Side-chain replacements in a nanobody against PhnH

The nanobody covers a largely nonpolar surface of helices and strands, bordered by proline-containing loops, on PhnH, a protein of the bacterial phosphonate C-P lyase system. Every structure and effect described here is computed, not measured.

Target sequence: MKFVKQGFNDPIHDAQNVFRFILNAMSMPSSLQTMPSELSFGQANAATTQILLALTDSTTPIWISEAFKTDSELTQNLQFHANTPLATRQDKASFALLGGDQNADINEFCWGSAEYPETSTTLIIQVNSLSKGVELELSGPGIDGKALINVDGIHQSLLNQIMVISKSQPLGIDVLLTCENQLMALPRTTLIALANKEDSSCTLQ

Starting nanobody: QVQLVESGGGLVQAGGSLRLSCAASGFTVEYFTMYWYRQAPGKEREWVAAIEGIEGATEYADSVKGRFTISRDNAKNTVYLQMNSLKPEDTAVYYCYVSIIKHYWGQGTQVTVSA

Computed backbone of the complex, before any changes:
């Protein structure tokens, strides 16, 4: 590509700093982390861009959904700054990037194994909002009782697949939801349900 | 930075006991599933035990059920593996492991069980 954008100002310290936000998101699923930079490559939002710069390199191939395959600013800057190869197959991906309106069969990604737990794919999904939309109820590690989150701009089939990842524990895929410079994690251990409350348990019965 | 350091390995006779420790830094063990793995010479690495974040539910490989106990001390940010009724086939290097997007292994601690 004929233009390469500036990456991190201080790659080592900035990558370490970004990792702390990712760690916090994973420690506290349902918490919303505001990432420290507005840096973005092409159609990758600022949170996605920072995640990819901090966590990917020549050993971590990334699979990208069709909408991102024609994004030469994204792919050229990722190659230039991180040397991250594109995975042509889902089962060779260390990372996967989807736009929220995109779908994929996540069973085709790497879910890890008891022998090789490090082979699981991390799924990054760009959504339209982390404060509006479908209401989900979360529980599991890092959550005291239950927590409610909202997500707008995620393909229904993709959401349905994500909601059942925890049934495969200890195998699975960790999910990072991004919007602008905001990040929320849904680790494979997180139980996810629609916040669809039935009033049959109310006092009138 | 995330770091895992195992200790407590050694030489022990069959039927004996050892307690392994995994001291963690750079993250809070309470919030993550922590694992023990082992690798005997000439064999593939195998999972041994896990303890889930927060609630502390435990799981074990069939080969160690009833003999090994995984636990943690959140105040010390440390995970333990209590190994009882040790057998020569338990001889291996034991590794502590956590996945937080990136994957972290300790350097391992040798356990040798003599007949």
């Amino acid at each position: 590509m004929k233009f390469v954008k500036q990456g991190f100002n201080d790659p080592i310290h900035d990558a370490q700093n970004v990792f702390r936000f990712i760690l916090n998101a994973m420690s506290m699923p349902s918490s919303l982390q505001t990432m420290p930079s507005e840096l973005s490559f092409g159609q990758a939002n600022a949170a996605t861009t920072q995640i990819l710069l901090a966590l990917t390199d020549s050993t971590t191939p990334i699979w990208i959904s069709e909408a991102f395959k024609t994004d030469s600013e994204l792919t050229q800057n990722l190659q230039f700054h991180a040397n991250t190869p594109l995975a042509t197959r889902q089962d060779k991906a260390s990372f996967a990037l989807l736009g929220g309106d995109q779908n994929a069969d996540i069973n085709e990604f790497c879910w890890g194994s008891a022998e090789y737990p490090e082979t699981s794919t991390t799924l990054i999904i760009q959504v339209n909002s982390l404060s509006k939309g479908v209401e989900l109820e979360l529980s599991g590690p890092g959550i005291d009782g239950k927590a409610l989150i909202n997500v707008d701009g995620i393909h229904q089939s993709l959401l349905n697949q994500i909601m059942v990842i925890s049934k495969s524990q200890p195998l699975g895929i960790d999910v990072l939801l991004t919007c602008e410079n905001q990040l929320m994690a849904l680790p494979r251990t997180t139980l996810i349900a629609l916040a669809n409350k039935e009033d049959s348990s109310c006092t009138l019965q | 930075q995330v770091q895992l350091v195992e200790s407590g390995g050694g030489l022990v006779q069959a039927g004996g006991s050892l307690r392994l420790s995994c001291a963690a830094s750079g993250f809070t063990v309470e919030y993550f599933t922590m694992y023990w793995y082992r690798q005997a010479p000439g064999k593939e690495r195998e999972w041994v035990a896990a303890i889930e974040g927060i609630e502390g539910a435990t799981e074990y490989a069939d080969s160690v059920k009833g003999r090994f106990t995984i636990s943690r001390d959140n105040a010390k940010n440390t995970v333990y593996l209590q190994m009882n009724s040790l057998k020569p086939e338990d001889t291996a290097v034991y590794y502590c492991y956590v996945s937080i997007i990136k994957h972290y292994w300790g350097q391992g601690t040798q356990v040798t069980v003599s007949a």

Numbering is sequential along each chain and follows no antibody scheme. At the start, the binder's CDR1 lies against target Leu23, Met26 and Ser27, and its CDR2 meets target Pro141 and Gly142. CDR3 reaches target residues including Phe19, Leu55 and Phe95, while the framework covers the target loop from Ala114 to Glu118. Each mutant carries replacements in the binder and is compared with the parent, the best design so far.

1. Q: Is predicted binding lost with Gly53Lys + Lys102Met? A: Yes, it declines sharply. In the parent, CDR2 Gly53 grazes target Pro141, and CDR3 Lys102 rests on target Leu55. The mutant has no reliable modelled placement. A lysine may crowd the space beside the proline, or position 102 may miss its charge, but the two effects cannot be separated.

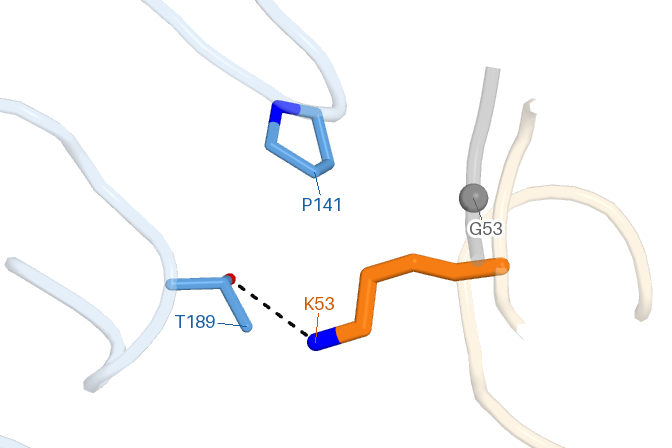
Gly53Lys, with the old residue in gray, the new side chain in orange, and target Pro141 and Thr189 in blue. Each close-up shows one of several predicted models, with close polar atoms joined by dashes; the text counts only contacts that most of the models share.

2. Q: Is Ser99Gln + Ile101Leu predicted to be affinity-enhancing, affinity-reducing or neutral? A: Strongly affinity-reducing. In the parent's CDR3, Ser99 only brushes target Asp174 and Arg188, whereas Ile101 nestles among target Met26, Leu55, Phe95, Thr122 and Leu176. The mutant's position is uncertain. Leucine's different branching may suit this pocket poorly, although the longer glutamine could equally be responsible.

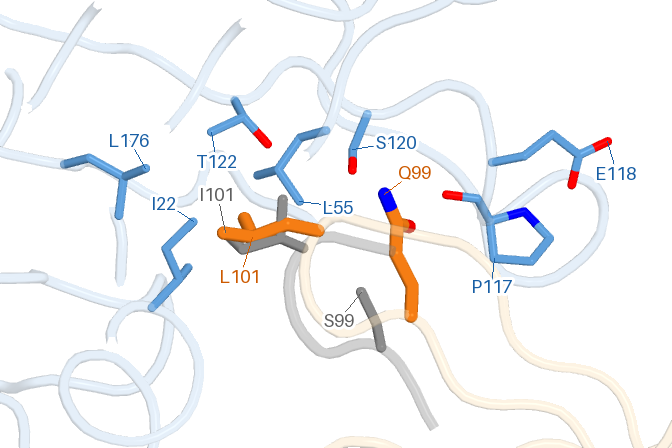
Ser99Gln + Ile101Leu, with target residues including Ile22, Leu55, Glu118, Thr122 and Leu176.

3. Q: Tell me if Ile100Met compromises predicted binding. A: It does, severely. CDR3 Ile100 lies against Leu23 and Met26 on a target helix, and no dependable complex emerges with methionine. Both side chains are hydrophobic, which suggests that this surface needs isoleucine's particular shape as well as its nonpolar character.

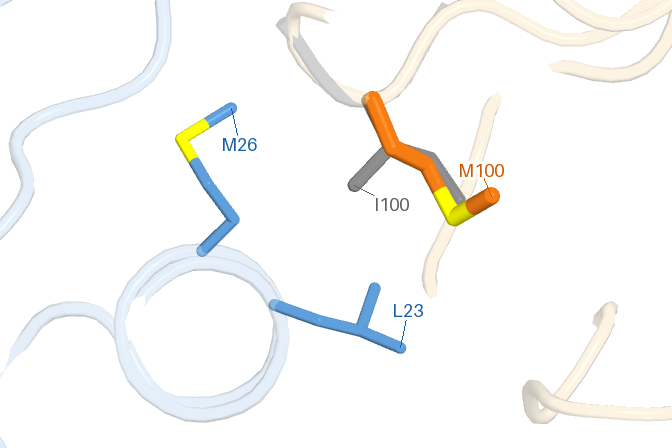
Ile100Met beside target Leu23 and Met26.

4. Q: What is the predicted binding consequence of Tyr35Ile + Lys102Arg? A: Decline. CDR1 Tyr35 lightly touches target Pro170, while isoleucine makes no consistent contact. Binder Arg102 keeps lysine's contact with target Leu55 and adds a hydrogen bond to the backbone of target Ala54. Losing the tyrosine ring may outweigh that bond, or the bulkier arginine may carry its own cost.

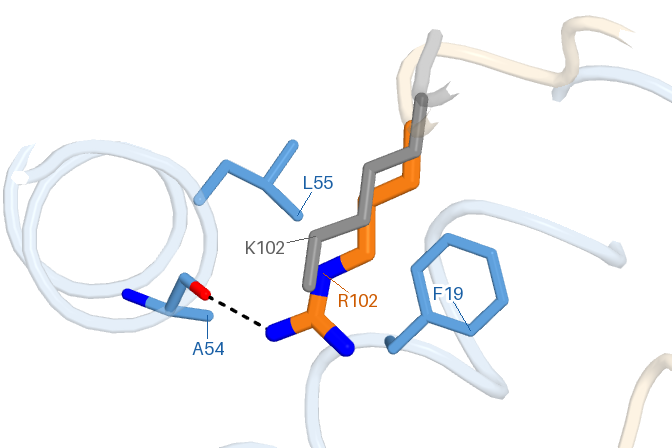
Lys102Arg with target Phe19, Ala54 and Leu55.

5. Q: Is modelled binding lost with Tyr97Asn? A: No, it is roughly preserved. Tyr97, at the base of CDR3, leans on target Pro117, and the smaller asparagine has no lasting target partner. Aromatic rings often pair well with proline, but this pairing appears dispensable. With no clear gain, the parent keeps its tyrosine.

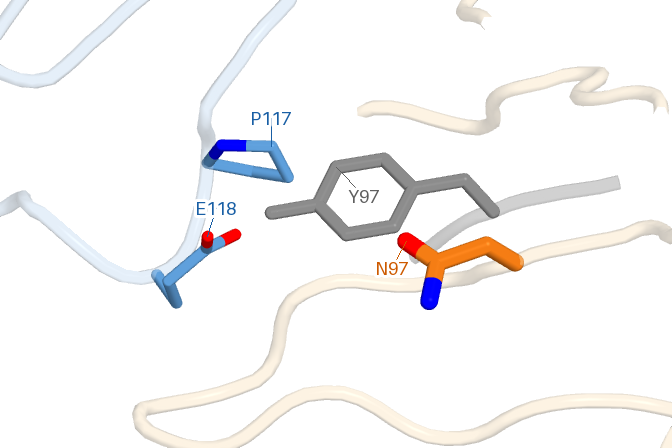
Tyr97Asn near target Pro117 and Glu118.

6. Q: Classify Ile100Val as enhancing, reducing or neutral for predicted affinity. A: Reducing, by a wide margin. Valine keeps isoleucine's branch near the backbone but is one carbon smaller, and the mutant cannot be placed with confidence. It may fall short of target Leu23 and Met26, which isoleucine reaches. Taken with methionine, this suggests that both reach and shape matter.

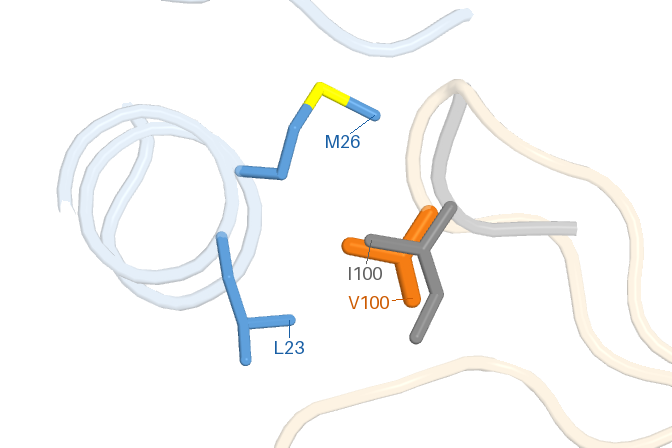
Ile100Val beside target Leu23 and Met26.

7. Q: Does His103Asp compromise computed binding? A: Yes, it is weakened. CDR3 His103 sits against target Glu118 and hydrogen-bonds to its backbone. Aspartate stays in contact but loses the bond. It also brings a negative charge close to the glutamate, so repulsion plausibly adds to the cost.

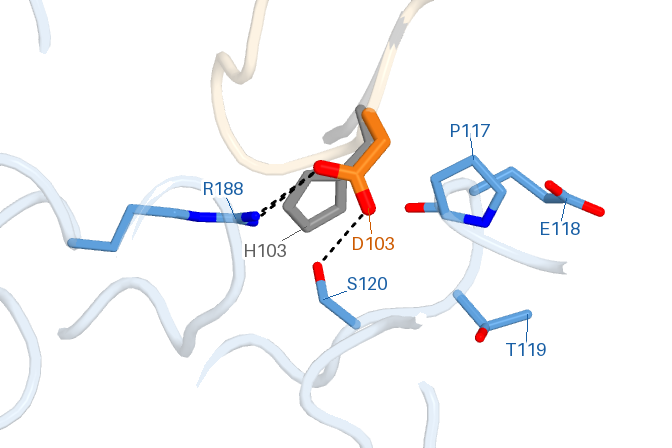
His103Asp, with the old binder laid onto the new pose, near target Pro117, Glu118, Thr119, Ser120 and Arg188.

8. Q: Briefly describe the expected binding consequence of Phe32Val. A: Steep decline. The ring of CDR1 Phe32 spans target Leu23, Met26 and Ser27, and the mutant yields no trustworthy bound arrangement. Valine is nonpolar too, but probably too small to cover neighbouring turns of a helix as a broad ring can.

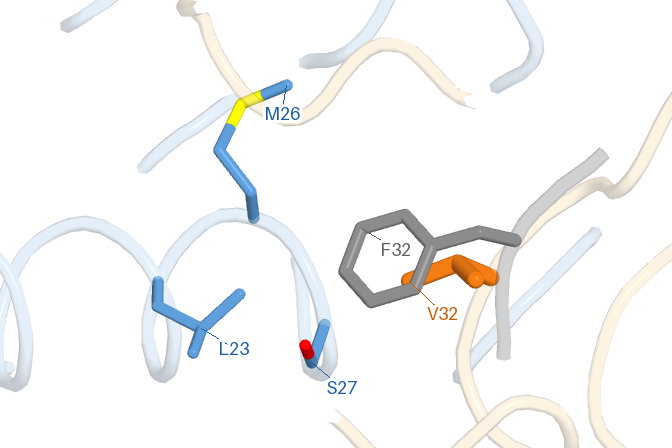
Phe32Val with target Leu23, Met26 and Ser27.

9. Q: Is predicted binding lost with Phe27Leu? A: Yes, it falls greatly. CDR1 Phe27 contacts target Leu23, and with leucine the binding geometry becomes uncertain. That modest contact hardly explains so large an effect. The ring may also support the shape of CDR1.

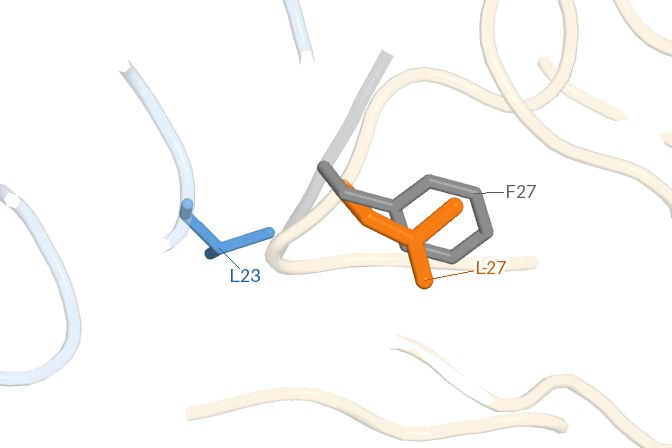
Phe27Leu next to target Leu23.

10. Q: Classify Tyr97Arg by its predicted effect on affinity. A: Heavily affinity-reducing. The parent's ring rests on target Pro117, while the mutant finds no convincing placement. Since asparagine gives up that contact harmlessly, the likelier problem is fitting arginine's length and positive charge into this part of the interface.

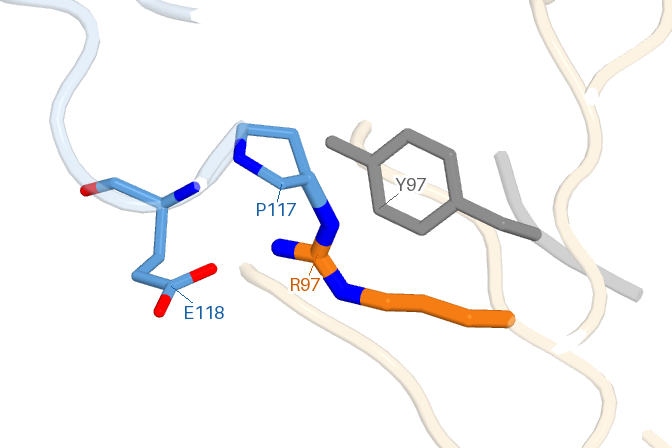
Tyr97Arg near target Pro117 and Glu118.

11. Q: Tell me if Tyr31Leu compromises modelled binding. A: It doesn't; it strengthens it. In CDR1, leucine retains tyrosine's contact with target Ser27 and also reaches target Pro141. Elsewhere, binder Ile101 gains contact with target Asp174. A compact aliphatic side chain seems to fit better between the target's helix and loop, and this mutant becomes the parent.

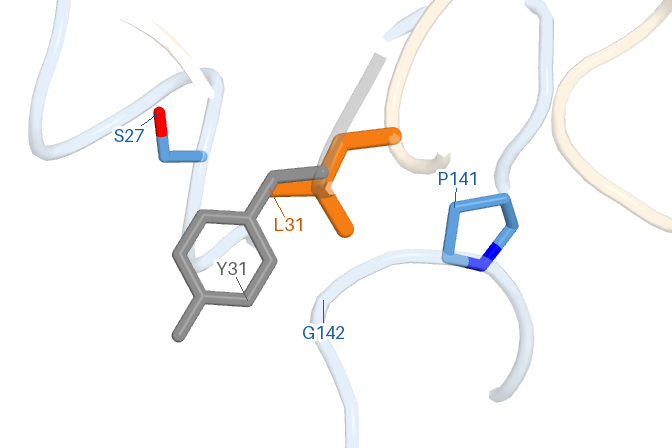
Tyr31Leu with target Ser27, Pro141 and Gly142.

12. Q: Briefly, what is the predicted binding consequence of Leu31Trp? A: A large decline. Binder Leu31 bridges target Ser27 and Pro141, whereas tryptophan leaves the serine and lies on target Pro141 and Gly142. Binder Ile101 loses target Asp174, although binder Tyr97 gains a hydrogen bond to the backbone of target Glu118. With leucine ahead of tyrosine and far ahead of tryptophan, the site appears to disfavor bulky rings.

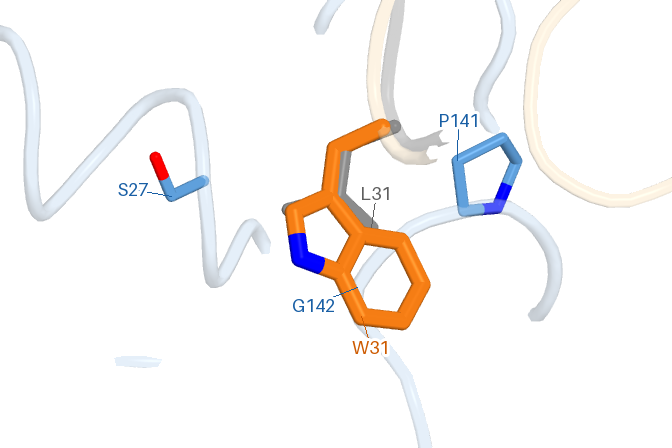
Leu31Trp with target Ser27, Pro141 and Gly142.

13. Q: Is computed binding lost with Ile101Met? A: Yes, it declines. Methionine keeps target Met26, Leu55 and Thr122, but trades target Phe95 and Asp174 for Ile22 and Leu176. Next door, binder Ile100 loses touch with target Met26. The flexible, unbranched chain apparently settles differently in the pocket and disturbs its neighbour.

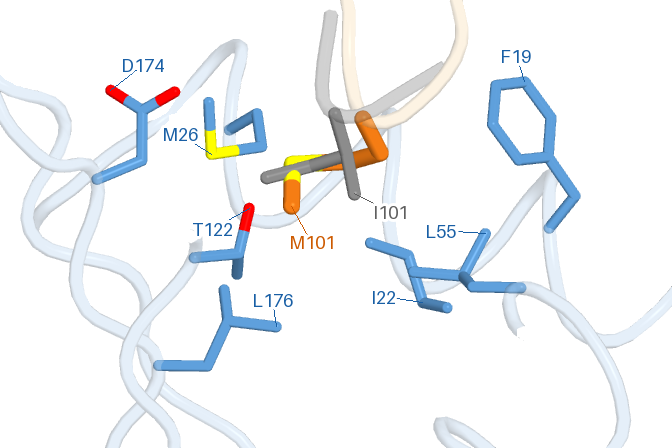
Ile101Met among target Phe19, Ile22, Met26, Leu55, Thr122, Asp174 and Leu176.

14. Q: Is Ile100Leu + Ile101Ala expected to enhance affinity, reduce it or leave it alone? A: To reduce it greatly. Binder Leu100 holds target Leu23 but releases Met26. Binder Ala101 touches target Met26 and makes a backbone hydrogen bond with target Thr122, yet no longer reaches target Leu55, Phe95 or Asp174. New contacts from binder Val2 to target Phe19, and from binder Phe27 and Phe32 to target Leu23, do not compensate. An underfilled pocket is a plausible cause, though neither replacement is tested alone.

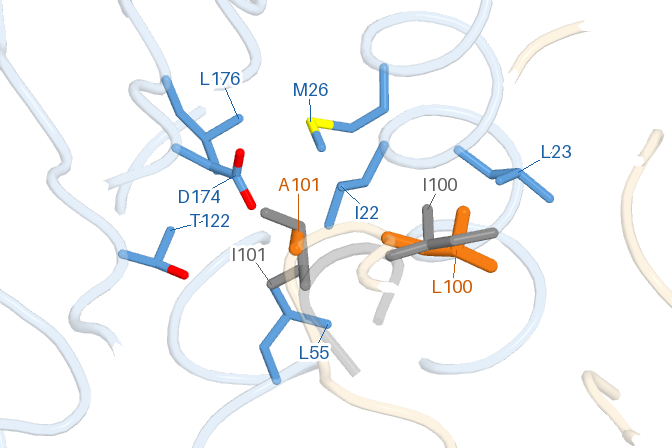
Ile100Leu + Ile101Ala, with target residues including Leu23, Met26, Leu55, Thr122 and Asp174.

15. Q: Does Tyr97Trp compromise predicted binding? A: Yes, it is reduced. Tryptophan meets target Pro117 as tyrosine does, while binder Phe32 picks up target Leu23 and binder Ile54 picks up target Gly142. These contacts do not explain the decline. Considered with asparagine and arginine, it hints at limited room for anything longer or broader than tyrosine.

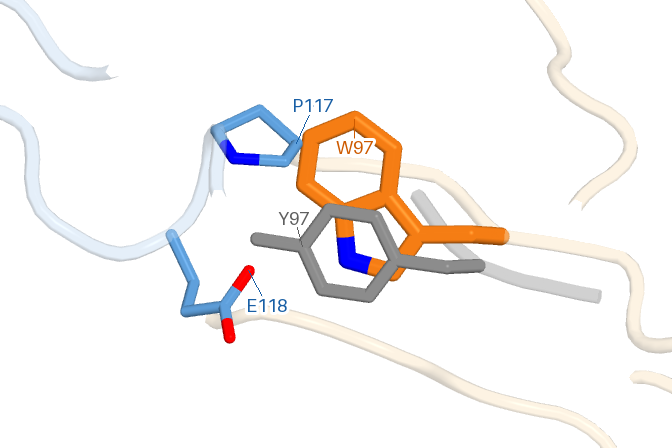
Tyr97Trp near target Pro117 and Glu118.

16. Q: Describe the predicted binding consequence of Tyr104Trp. A: Improvement. Both side chains at this CDR3 position lie against target Phe19, so no new partner accounts for the gain. The larger indole may cover the phenylalanine ring more fully. Trp104 joins Leu31 in the parent.

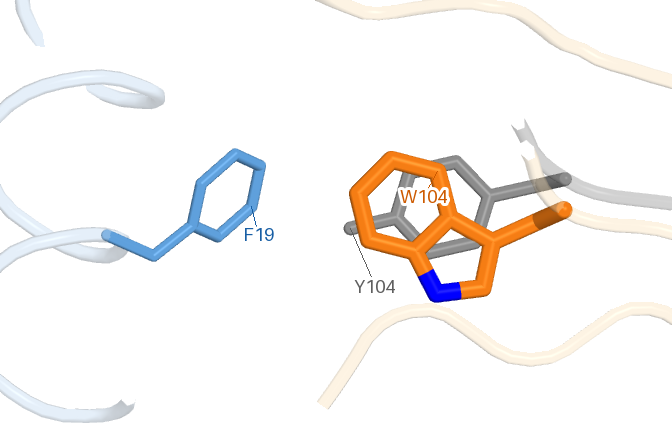
Tyr104Trp beside target Phe19.

17. Q: Is modelled binding lost with Glu52Arg + Ile54Gly? A: No, it is gained. In CDR2, Glu52 rests on target Pro170, whereas arginine lies along target Gln169 and hydrogen-bonds to its backbone. Binder Ile54 contacts target Pro141 and Thr189, while glycine merely skims that proline. Arginine can donate a hydrogen bond to a backbone carbonyl, as a charged glutamate cannot, and glycine may let the loop adjust. Neither can be credited alone, and both are carried forward.

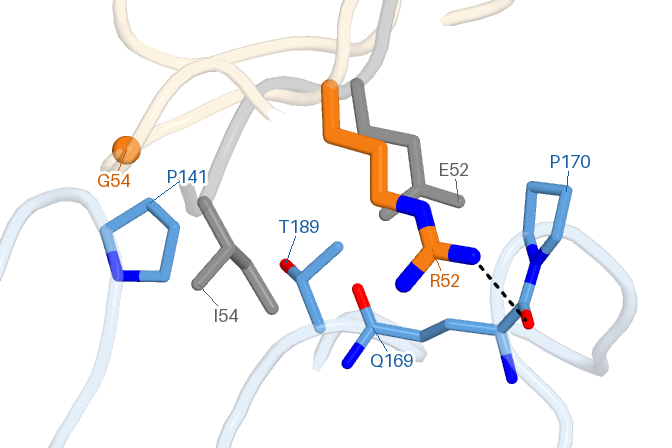
Glu52Arg + Ile54Gly with target Pro141, Gln169, Pro170 and Thr189.

The best design overall is Tyr31Leu + Glu52Arg + Ile54Gly + Tyr104Trp. It is predicted to bind far better than the starting nanobody, and its interface is modelled with confidence.

Final sequence: QVQLVESGGGLVQAGGSLRLSCAASGFTVELFTMYWYRQAPGKEREWVAAIRGGEGATEYADSVKGRFTISRDNAKNTVYLQMNSLKPEDTAVYYCYVSIIKHWWGQGTQVTVSA

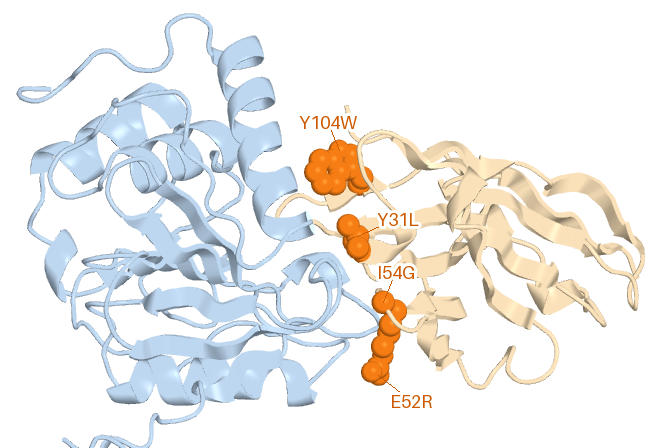
The whole final complex, with the target in pale blue, the binder in pale orange, and side chains that differ from the start as orange spheres.

The predictions favor a binder with closely fitted hydrophobic side chains at the centre of the interface. Binder Phe27, Phe32 and Ile100 cover the target helix bearing Leu23 and Met26, and binder Ile101 fills the pocket lined by target Met26, Leu55, Phe95 and Thr122. Aromatic rings are preferred at positions 27 and 32, and isoleucine at 100 and 101.

Around that centre, they favor a compact leucine at binder position 31 against target Ser27, and a broad tryptophan at 104 against target Phe19. Polar side chains find partners in the target's backbone, with binder His103 bonding to target Glu118 and binder Arg52, accompanied by Gly54, to target Gln169. Binder position 97 accepts either tyrosine or the smaller asparagine.

The predicted liabilities in the binder are smaller aliphatic side chains at 27 or 32, even conservative replacements at 100 or 101, tryptophan at 31, arginine or tryptophan at 97, and aspartate at 103. The pairs Gly53Lys + Lys102Met and Tyr35Ile + Lys102Arg are also best avoided, although the cost of each member remains unknown.